# Nanobody mutations at the EspC interface

The target was excreted virulence factor EspC (Type VII ESX diderm), possibly represented here by a single domain. The binder was a 117-residue nanobody.

Target sequence: MLEEKLDTLSQMMAQHMARPFPPGFRGLNIEDEDMVMLDADAYGWATRVLKGPLSAQYRSGLAQLTLACERVLPAIDDQYAAQYYEHVHDMVVLAAEIESLREK

Starting nanobody: QVQLVESGGGLVQAGGSLRLSCAASGIDISLYSMAWYRQDPGKQRALVARIYRFGVTGYDDSVKGRFTISRDNAKNTVHLQMNSLKPEDTAVYYCNAYRSSPGTEYWGQGTQVTVSS

In silico complex, binder last:
């Protein structure tokens, strides 16, 4: 269960790295989120989760990223950008699931 | 095999309403983001509405307030309620299913919507 989720997260990170950043999104803010920083933060947190358990004080960061993704996605009209950030959201959700399992 | 089958299109007068349905088989739509796209002659398909698997929706600006996308995971169906229709809404409408990992995408055959003045 946990091992399978870690493998899936690793695969999703590789898929994410292979996708070019959406054209026109550099410098763009949506719903008070800098779209470059949202991407970078999600990638960074997912990387930390792949390396090992987060301490309890850092787990709220994943929850905040999940909410941020859910705020911005309705405002993205471009198909490529929507798919790009849907993948970002899915990585953060999976990372949070992994951390939830580790709490036990 | 995977199939997405659209229905509910047709001819309607401006100001009228239609409800499009998309019945899925061969996949469990609870694992997918579902969308409706439109295609005008000679153009690429354009997003009309999307509903993510976590329930959040997104709409093209031209249809906000007039169209509502919804999903029924138990019946494996997606709907587009189209109100206050305009002649500009005339197009072929396609159901789309997308899953970000591994990046799987399916399309329906399309249903014609024609809005007369």
């Amino acid at each position: 269960m946990l091992e399978e989720k870690l493998d899936t997260l690793s695969q999703m990170m590789a898929q994410h790295m292979a996708r070019p950043f959406p054209p026109g999104f550099r410098g763009l803010n949506i719903e008070d989120e800098d779209m470059v920083m949202l991407d970078a933060d999600a990638y960074g947190w997912a990387t930390r989760v792949l390396k090992g358990p987060l301490s309890a004080q850092y787990r709220s960061g994943l929850a905040q990223l999940t909410l941020a993704c859910e705020r911005v996605l309705p405002a993205i009209d471009d198909q490529y950008a929507a798919q790009y950030y849907e993948h970002v959201h899915d990585m953060v959700v999976l990372a949070a699931e992994i951390e939830s399992l580790r709490e036990k | 095999q995977v199939q997405l089958v659209e229905s509910g299109g047709g001819l309607v007068q401006a100001g009228g309403s239609l409800r499009l349905s998309c019945a899925a088989s061969g996949i469990d739509i609870s694992l997918y983001s579902m969308a409706w796209y439109r295609q005008d002659p000679g153009k690429q398909r354009a997003l009309v509405a999307r509903i993510y698997r976590f329930g959040v929706t997104g709409y093209d600006d031209s249809v906000k307030g007039r169209f509502t996308i919804s999903r029924d995971n138990a019946k494996n169906t997606v709907h587009l309620q189209m109100n206050s229709l305009k002649p500009e809404d005339t197009a072929v409408y396609y159901c789309n299913a997308y899953r970000s990992s591994p990046g799987t995408e399916y399309w329906g055959q399309g249903t014609q919507v024609t809005v007369s003045s």

The site was a largely helical surface mixing hydrophobic, polar and acidic side chains, contacted by all three CDR loops. Residues are numbered sequentially along each chain, without an antibody scheme. All structures and binding effects here were computed, not measured. Each candidate was made from, and compared with, the working design, meaning the best one so far.

## p.Ser33Ala/p.Tyr98Trp

The p.Ser33Ala/p.Tyr98Trp candidate was a far poorer predicted binder. In the starting nanobody, CDR1 Ser33 hydrogen-bonded to target Glu86, and CDR3 Tyr98 lay against target Gln83 and Glu86. The candidate could not be placed reliably. Either the missing hydroxyl at 33 or the larger ring at 98 may have been responsible.

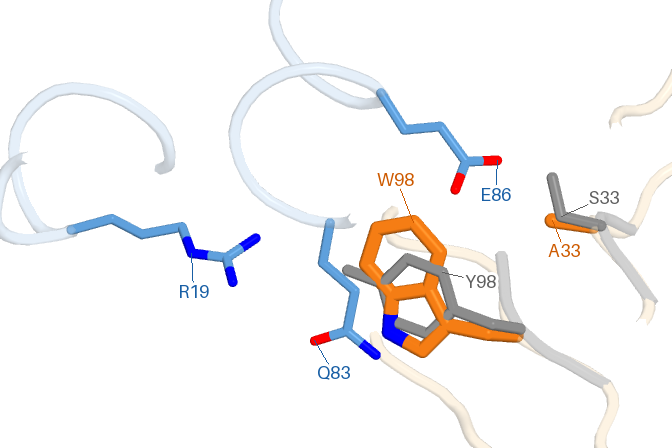
The p.Ser33Ala/p.Tyr98Trp variant overlaid on the earlier pose near Arg19, Gln83 and Glu86, with old side chains gray, new ones orange and target residues blue. Here and below, any dashes link polar atoms that lie close in one sampled model; the text goes by what most predictions agree on, which may be fewer bonds.

## p.Ser100Ala

Predicted affinity fell sharply with p.Ser100Ala. CDR3 Ser100 had rested on target His87, bonded to it through its own backbone, and hydrogen-bonded to target Asp90. Alanine has no hydroxyl to offer that carboxylate, which may explain why no dependable pose emerged.

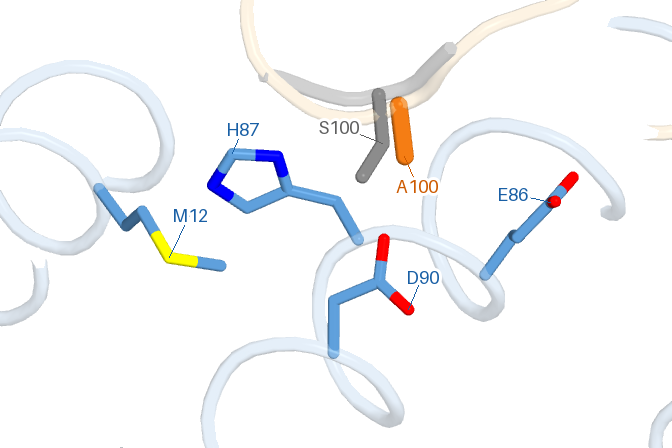
Close-up of p.Ser100Ala with target Met12, Glu86, His87 and Asp90.

## p.Ser100Val

The predicted effect of p.Ser100Val was strongly negative, and the binding mode was uncertain. Valine put a branched hydrocarbon where serine had met target His87 and Asp90. Extra hydrophobic surface apparently could not replace the hydrogen bond.

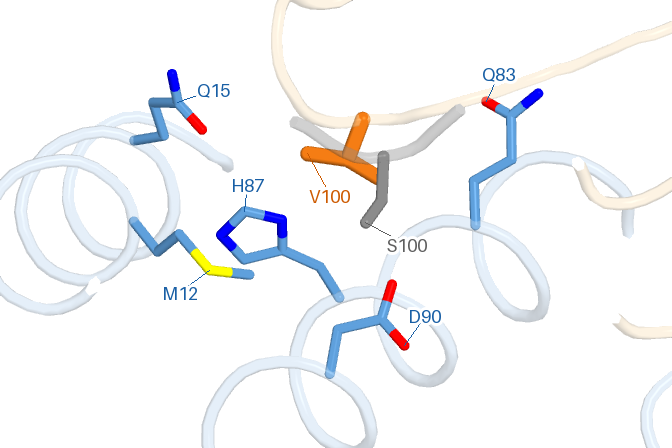
The p.Ser100Val variant overlaid on the earlier pose, with target Gln83, His87 and Asp90.

## p.Arg99Tyr/p.Ser101Arg

With p.Arg99Tyr/p.Ser101Arg, the modelled interface deteriorated severely. In CDR3, Arg99 had made no consistent target contact, whereas Ser101 touched target Met12 and hydrogen-bonded to target Gln15. Arginine may have been too long for position 101, or tyrosine may have reshaped the loop. Without a trustworthy pose, the cause stayed open.

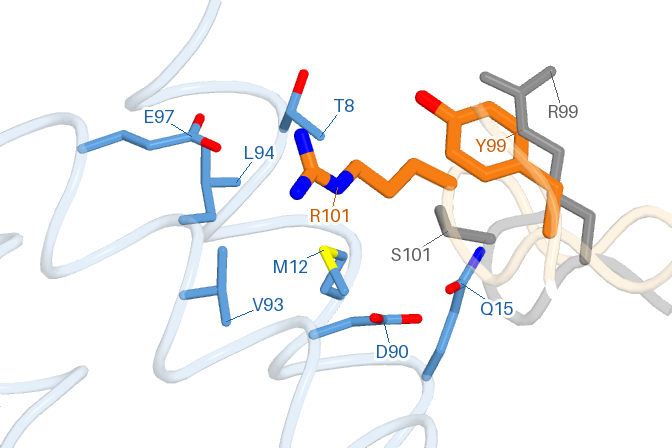
Close-up of p.Arg99Tyr/p.Ser101Arg with target residues including Met12, Gln15 and Asp90.

## p.Ser33Tyr

The mutation p.Ser33Tyr was computed to be highly unfavorable and gave no convincing placement. Tyrosine retains a hydroxyl but holds it at the far end of a ring, probably beyond the spot from which serine had bonded to target Glu86.

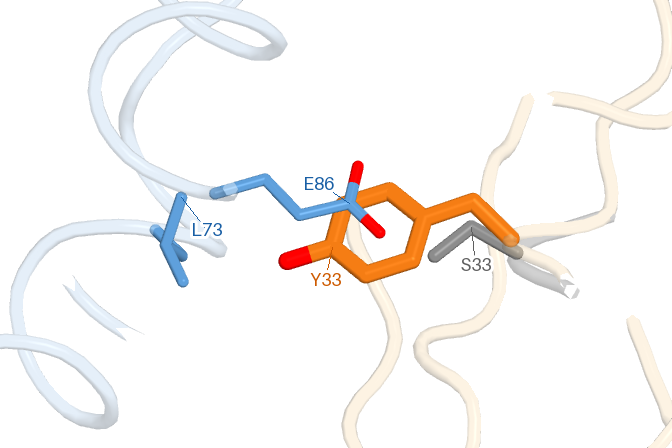
The p.Ser33Tyr variant overlaid on the earlier pose, with target Leu73 and Glu86.

## p.Glu105Gln

Predicted affinity fell with p.Glu105Gln. CDR3 Glu105 had only grazed target Gln79 and Gln83, yet replacing its charge with a similarly sized amide left the pose uncertain. Those faint contacts did not explain the loss.

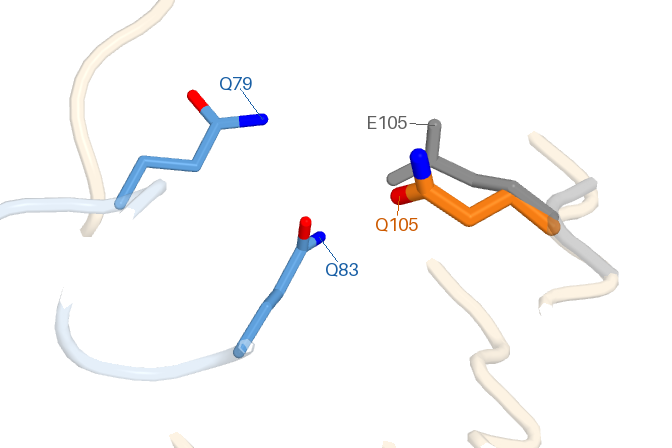
Close-up of p.Glu105Gln with target Gln79 and Gln83.

## p.Ser33Ala/p.Tyr52Trp

The p.Ser33Ala/p.Tyr52Trp pair had a large negative predicted effect. Ser33 and CDR2 Tyr52 had both contacted target Glu86, and the tyrosine also covered target Leu73. No reliable complex was obtained. Tryptophan may have crowded this patch, but the simultaneous loss of the serine hydroxyl prevented assigning blame.

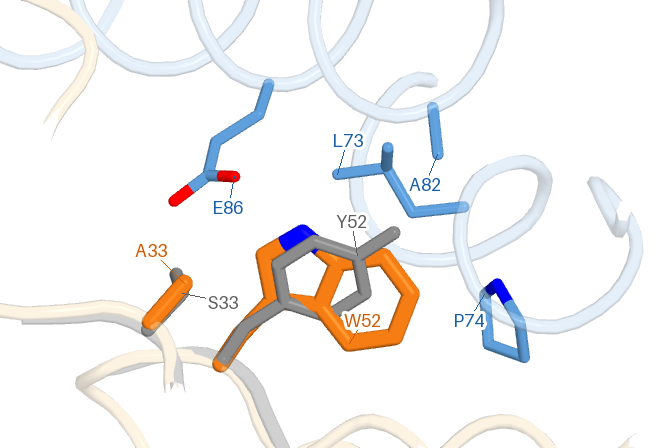
The p.Ser33Ala/p.Tyr52Trp variant overlaid on the earlier pose, with target Leu73, Pro74, Ala82 and Glu86.

## p.Ser33Gly

The p.Ser33Gly candidate was a much poorer predicted binder, with no well-defined pose. Glycine removed the side chain that bonded to target Glu86 and may also have loosened CDR1. Since it added no bulk, crowding alone seemed unable to account for this position's sensitivity.

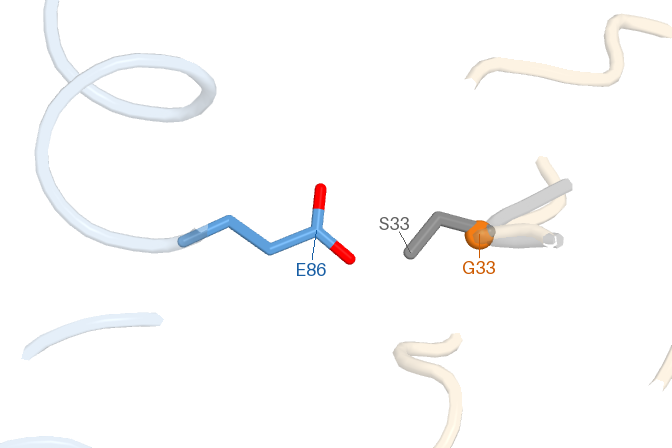
Close-up of p.Ser33Gly with target Glu86.

## p.Tyr52Val

The modelled interface deteriorated greatly with p.Tyr52Val, and its geometry became uncertain. Valine was probably too short to span target Leu73 and Glu86 as the tyrosine ring had. The starting nanobody therefore remained the working design.

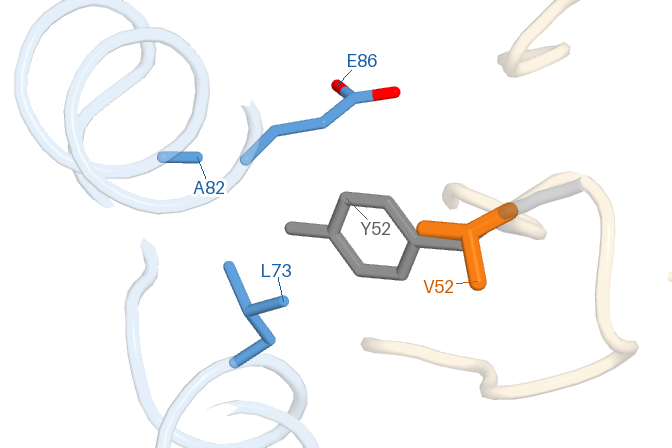
The p.Tyr52Val variant overlaid on the earlier pose, with target Leu73, Ala82 and Glu86.

## p.Arg53Lys/p.Gly58Lys

Predicted affinity rose with p.Arg53Lys/p.Gly58Lys, both in CDR2. Lys53 preserved the salt bridge that arginine had made with target Asp90. Gly58 had hardly reached target Pro74, but Lys58 lay against it, hydrogen-bonded to its backbone and formed a salt bridge with target Asp77.

Lysine suits such a spot because its hydrocarbon stem can cover a proline while its charged tip reaches an acid. These new contacts were the likelier source of the gain, although neither mutation was tested alone. Both entered the working design.

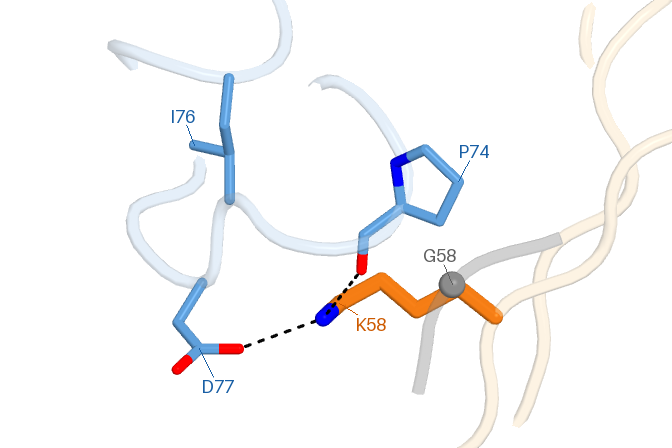
Close-up of p.Gly58Lys with target Pro74, Ile76 and Asp77.

## p.Val56Ala/p.Pro102Ser

The predicted effect of p.Val56Ala/p.Pro102Ser was neutral. CDR2 Val56 had sat against target Pro74, which alanine only skimmed. CDR3 Pro102 had brushed target Gln15, while serine made no lasting contact, and neighboring Ser101 lost its hydrogen bond to that glutamine. Either these contacts mattered little or opposing effects cancelled. Neither mutation was retained.

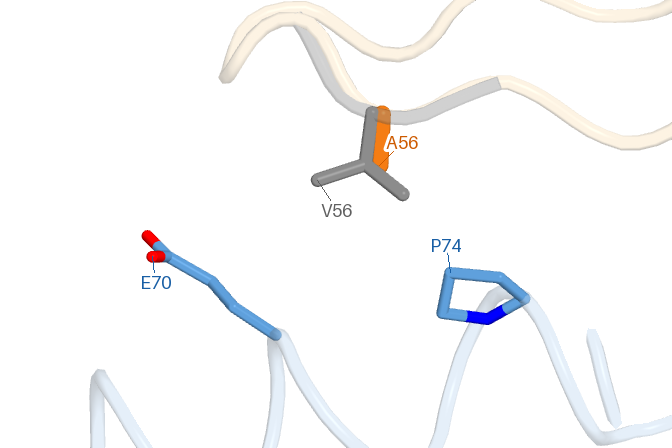
Close-up of p.Val56Ala with target Glu70 and Pro74.

## p.Ser33Thr

The p.Ser33Thr candidate was a better predicted binder and became the working design. Threonine kept the hydrogen bond to target Glu86. Unlike alanine, glycine or tyrosine, it holds a hydroxyl at the same reach as serine. No new contact explained the gain, though the added methyl may have steadied the side chain.

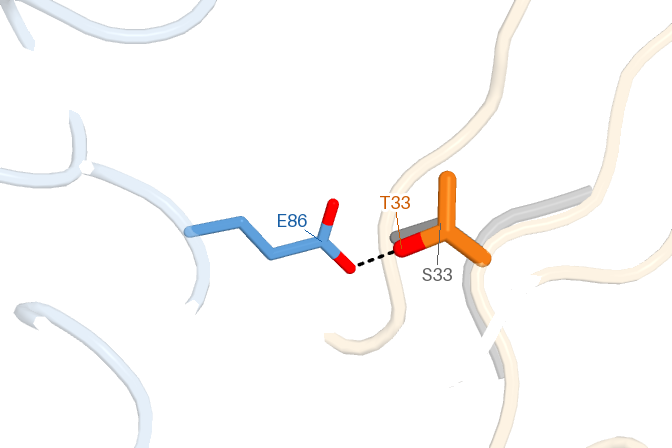
Close-up of p.Ser33Thr with target Glu86.

## p.Ser100Tyr

The mutation p.Ser100Tyr was computed to be very unfavorable. In the working design, Ser100 nestled against target His87 and hydrogen-bonded to both it and target Asp90. The tyrosine variant could not be positioned with confidence. Together with alanine and valine, it suggested a need for a hydroxyl close to the backbone.

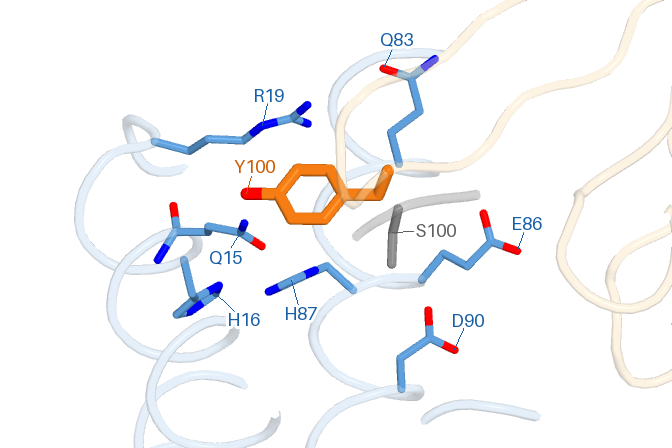
Close-up of p.Ser100Tyr with target residues including Arg19, His87 and Asp90.

## p.Tyr98Phe

The p.Tyr98Phe candidate was a poorer predicted binder. Phenylalanine still lay against target Gln83 and Glu86, so the contacts offered no clear explanation. The tyrosine hydroxyl may simply have suited these polar surroundings better than a bare ring.

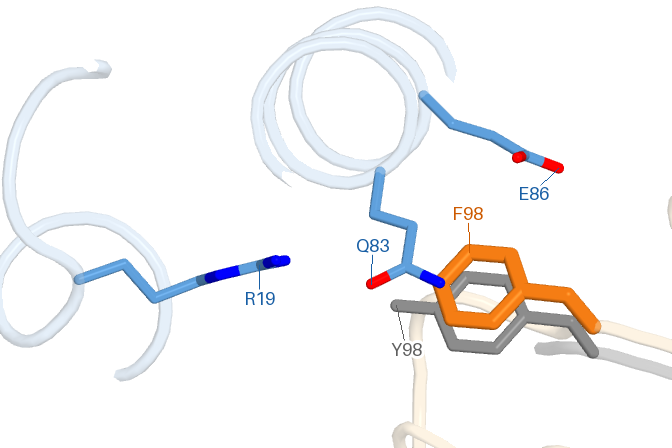
Close-up of p.Tyr98Phe with target Arg19, Gln83 and Glu86.

## p.Phe54Leu/p.Ser100Tyr

Predicted affinity dropped steeply with p.Phe54Leu/p.Ser100Tyr. CDR2 Phe54 had covered target Glu70, Leu73 and His89, whereas leucine met target His89 and Val93. Tyr100 leaned on target Arg19, Gln83 and His87 but made neither of serine's hydrogen bonds. Binder Val56 gained contact with target Glu70, while binder Tyr98 and Ser101 lost their packing against target Glu86 and Met12, respectively.

The interface thus appeared to have shifted. Because p.Ser100Tyr alone had already caused a large predicted loss, the cost of leucine could not be judged.

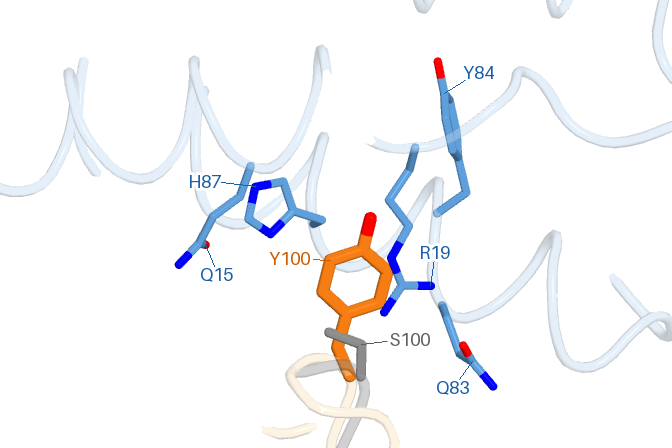
Close-up of p.Ser100Tyr with the old binder overlaid on the new pose, near target Arg19, Gln83 and His87.

## p.Val56Gly

The modelled interface improved with p.Val56Gly, which was carried forward. Glycine gave up most of valine's contact with target Pro74, but binder Phe54 now reached that proline. Binder Lys58 gained packing against target Ile76 and Asp77 and kept its salt bridge, while losing its hydrogen bond to the Pro74 backbone.

Glycine's small size or backbone freedom may have let CDR2 settle closer. Alanine had brought no gain here, although its partner mutation clouded that comparison.

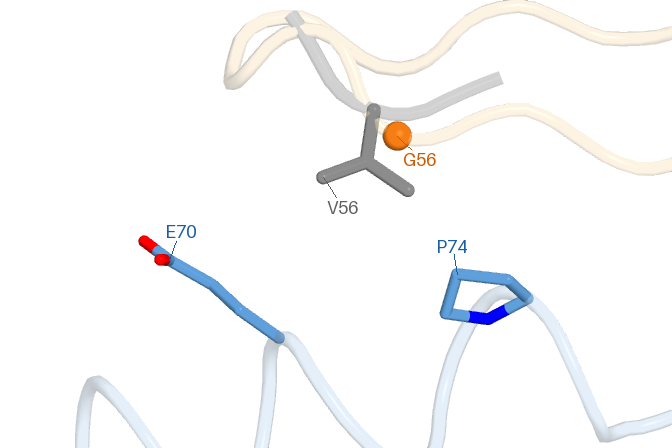
Close-up of p.Val56Gly with target Glu70 and Pro74.

## Resulting design

The best design overall was p.Ser33Thr/p.Arg53Lys/p.Val56Gly/p.Gly58Lys. It was a far better predicted binder than the starting nanobody, and its interface was modelled with moderate confidence.

Final nanobody: QVQLVESGGGLVQAGGSLRLSCAASGIDISLYTMAWYRQDPGKQRALVARIYKFGGTKYDDSVKGRFTISRDNAKNTVHLQMNSLKPEDTAVYYCNAYRSSPGTEYWGQGTQVTVSS

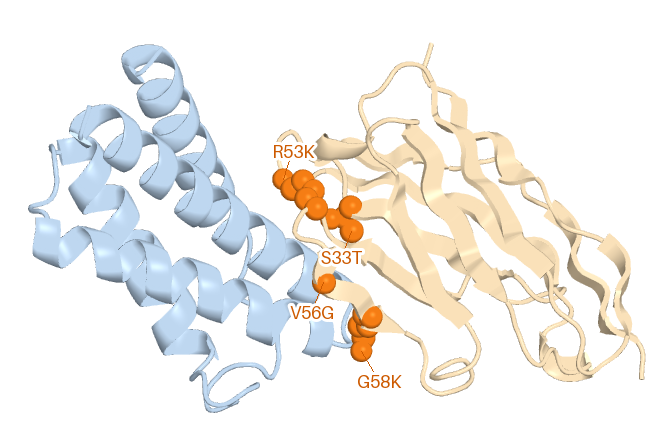
The whole final complex, with the target pale blue, the binder pale orange and side chains differing from the start as orange spheres.

## What the predictions favored

The predictions favored short hydroxyl side chains facing two target acids: binder Thr33 at Glu86, and binder Ser100 at Asp90 and His87. In the final model, the Ser100 backbone also bonded to target Arg19, and binder Ser101 met target Met12 and Gln15. Positive charges at binder positions 53 and 58 paired with target Asp90 and Asp77.

Aromatic rings supplied much of the packing. Binder Tyr52 covered target Leu73 and Glu86 and bonded to the Leu73 backbone. Binder Phe54 spanned target Glu70, Leu73, Pro74 and His89, and binder Tyr98 lay on target Gln83 and Glu86. Glycine was preferred at binder position 56, beside target Pro74.

The binder changes to avoid, according to the predictions, were removing the hydroxyl or introducing a large ring at 33 or 100, shrinking Tyr52 to valine, stripping the hydroxyl from Tyr98 and neutralizing Glu105 to glutamine.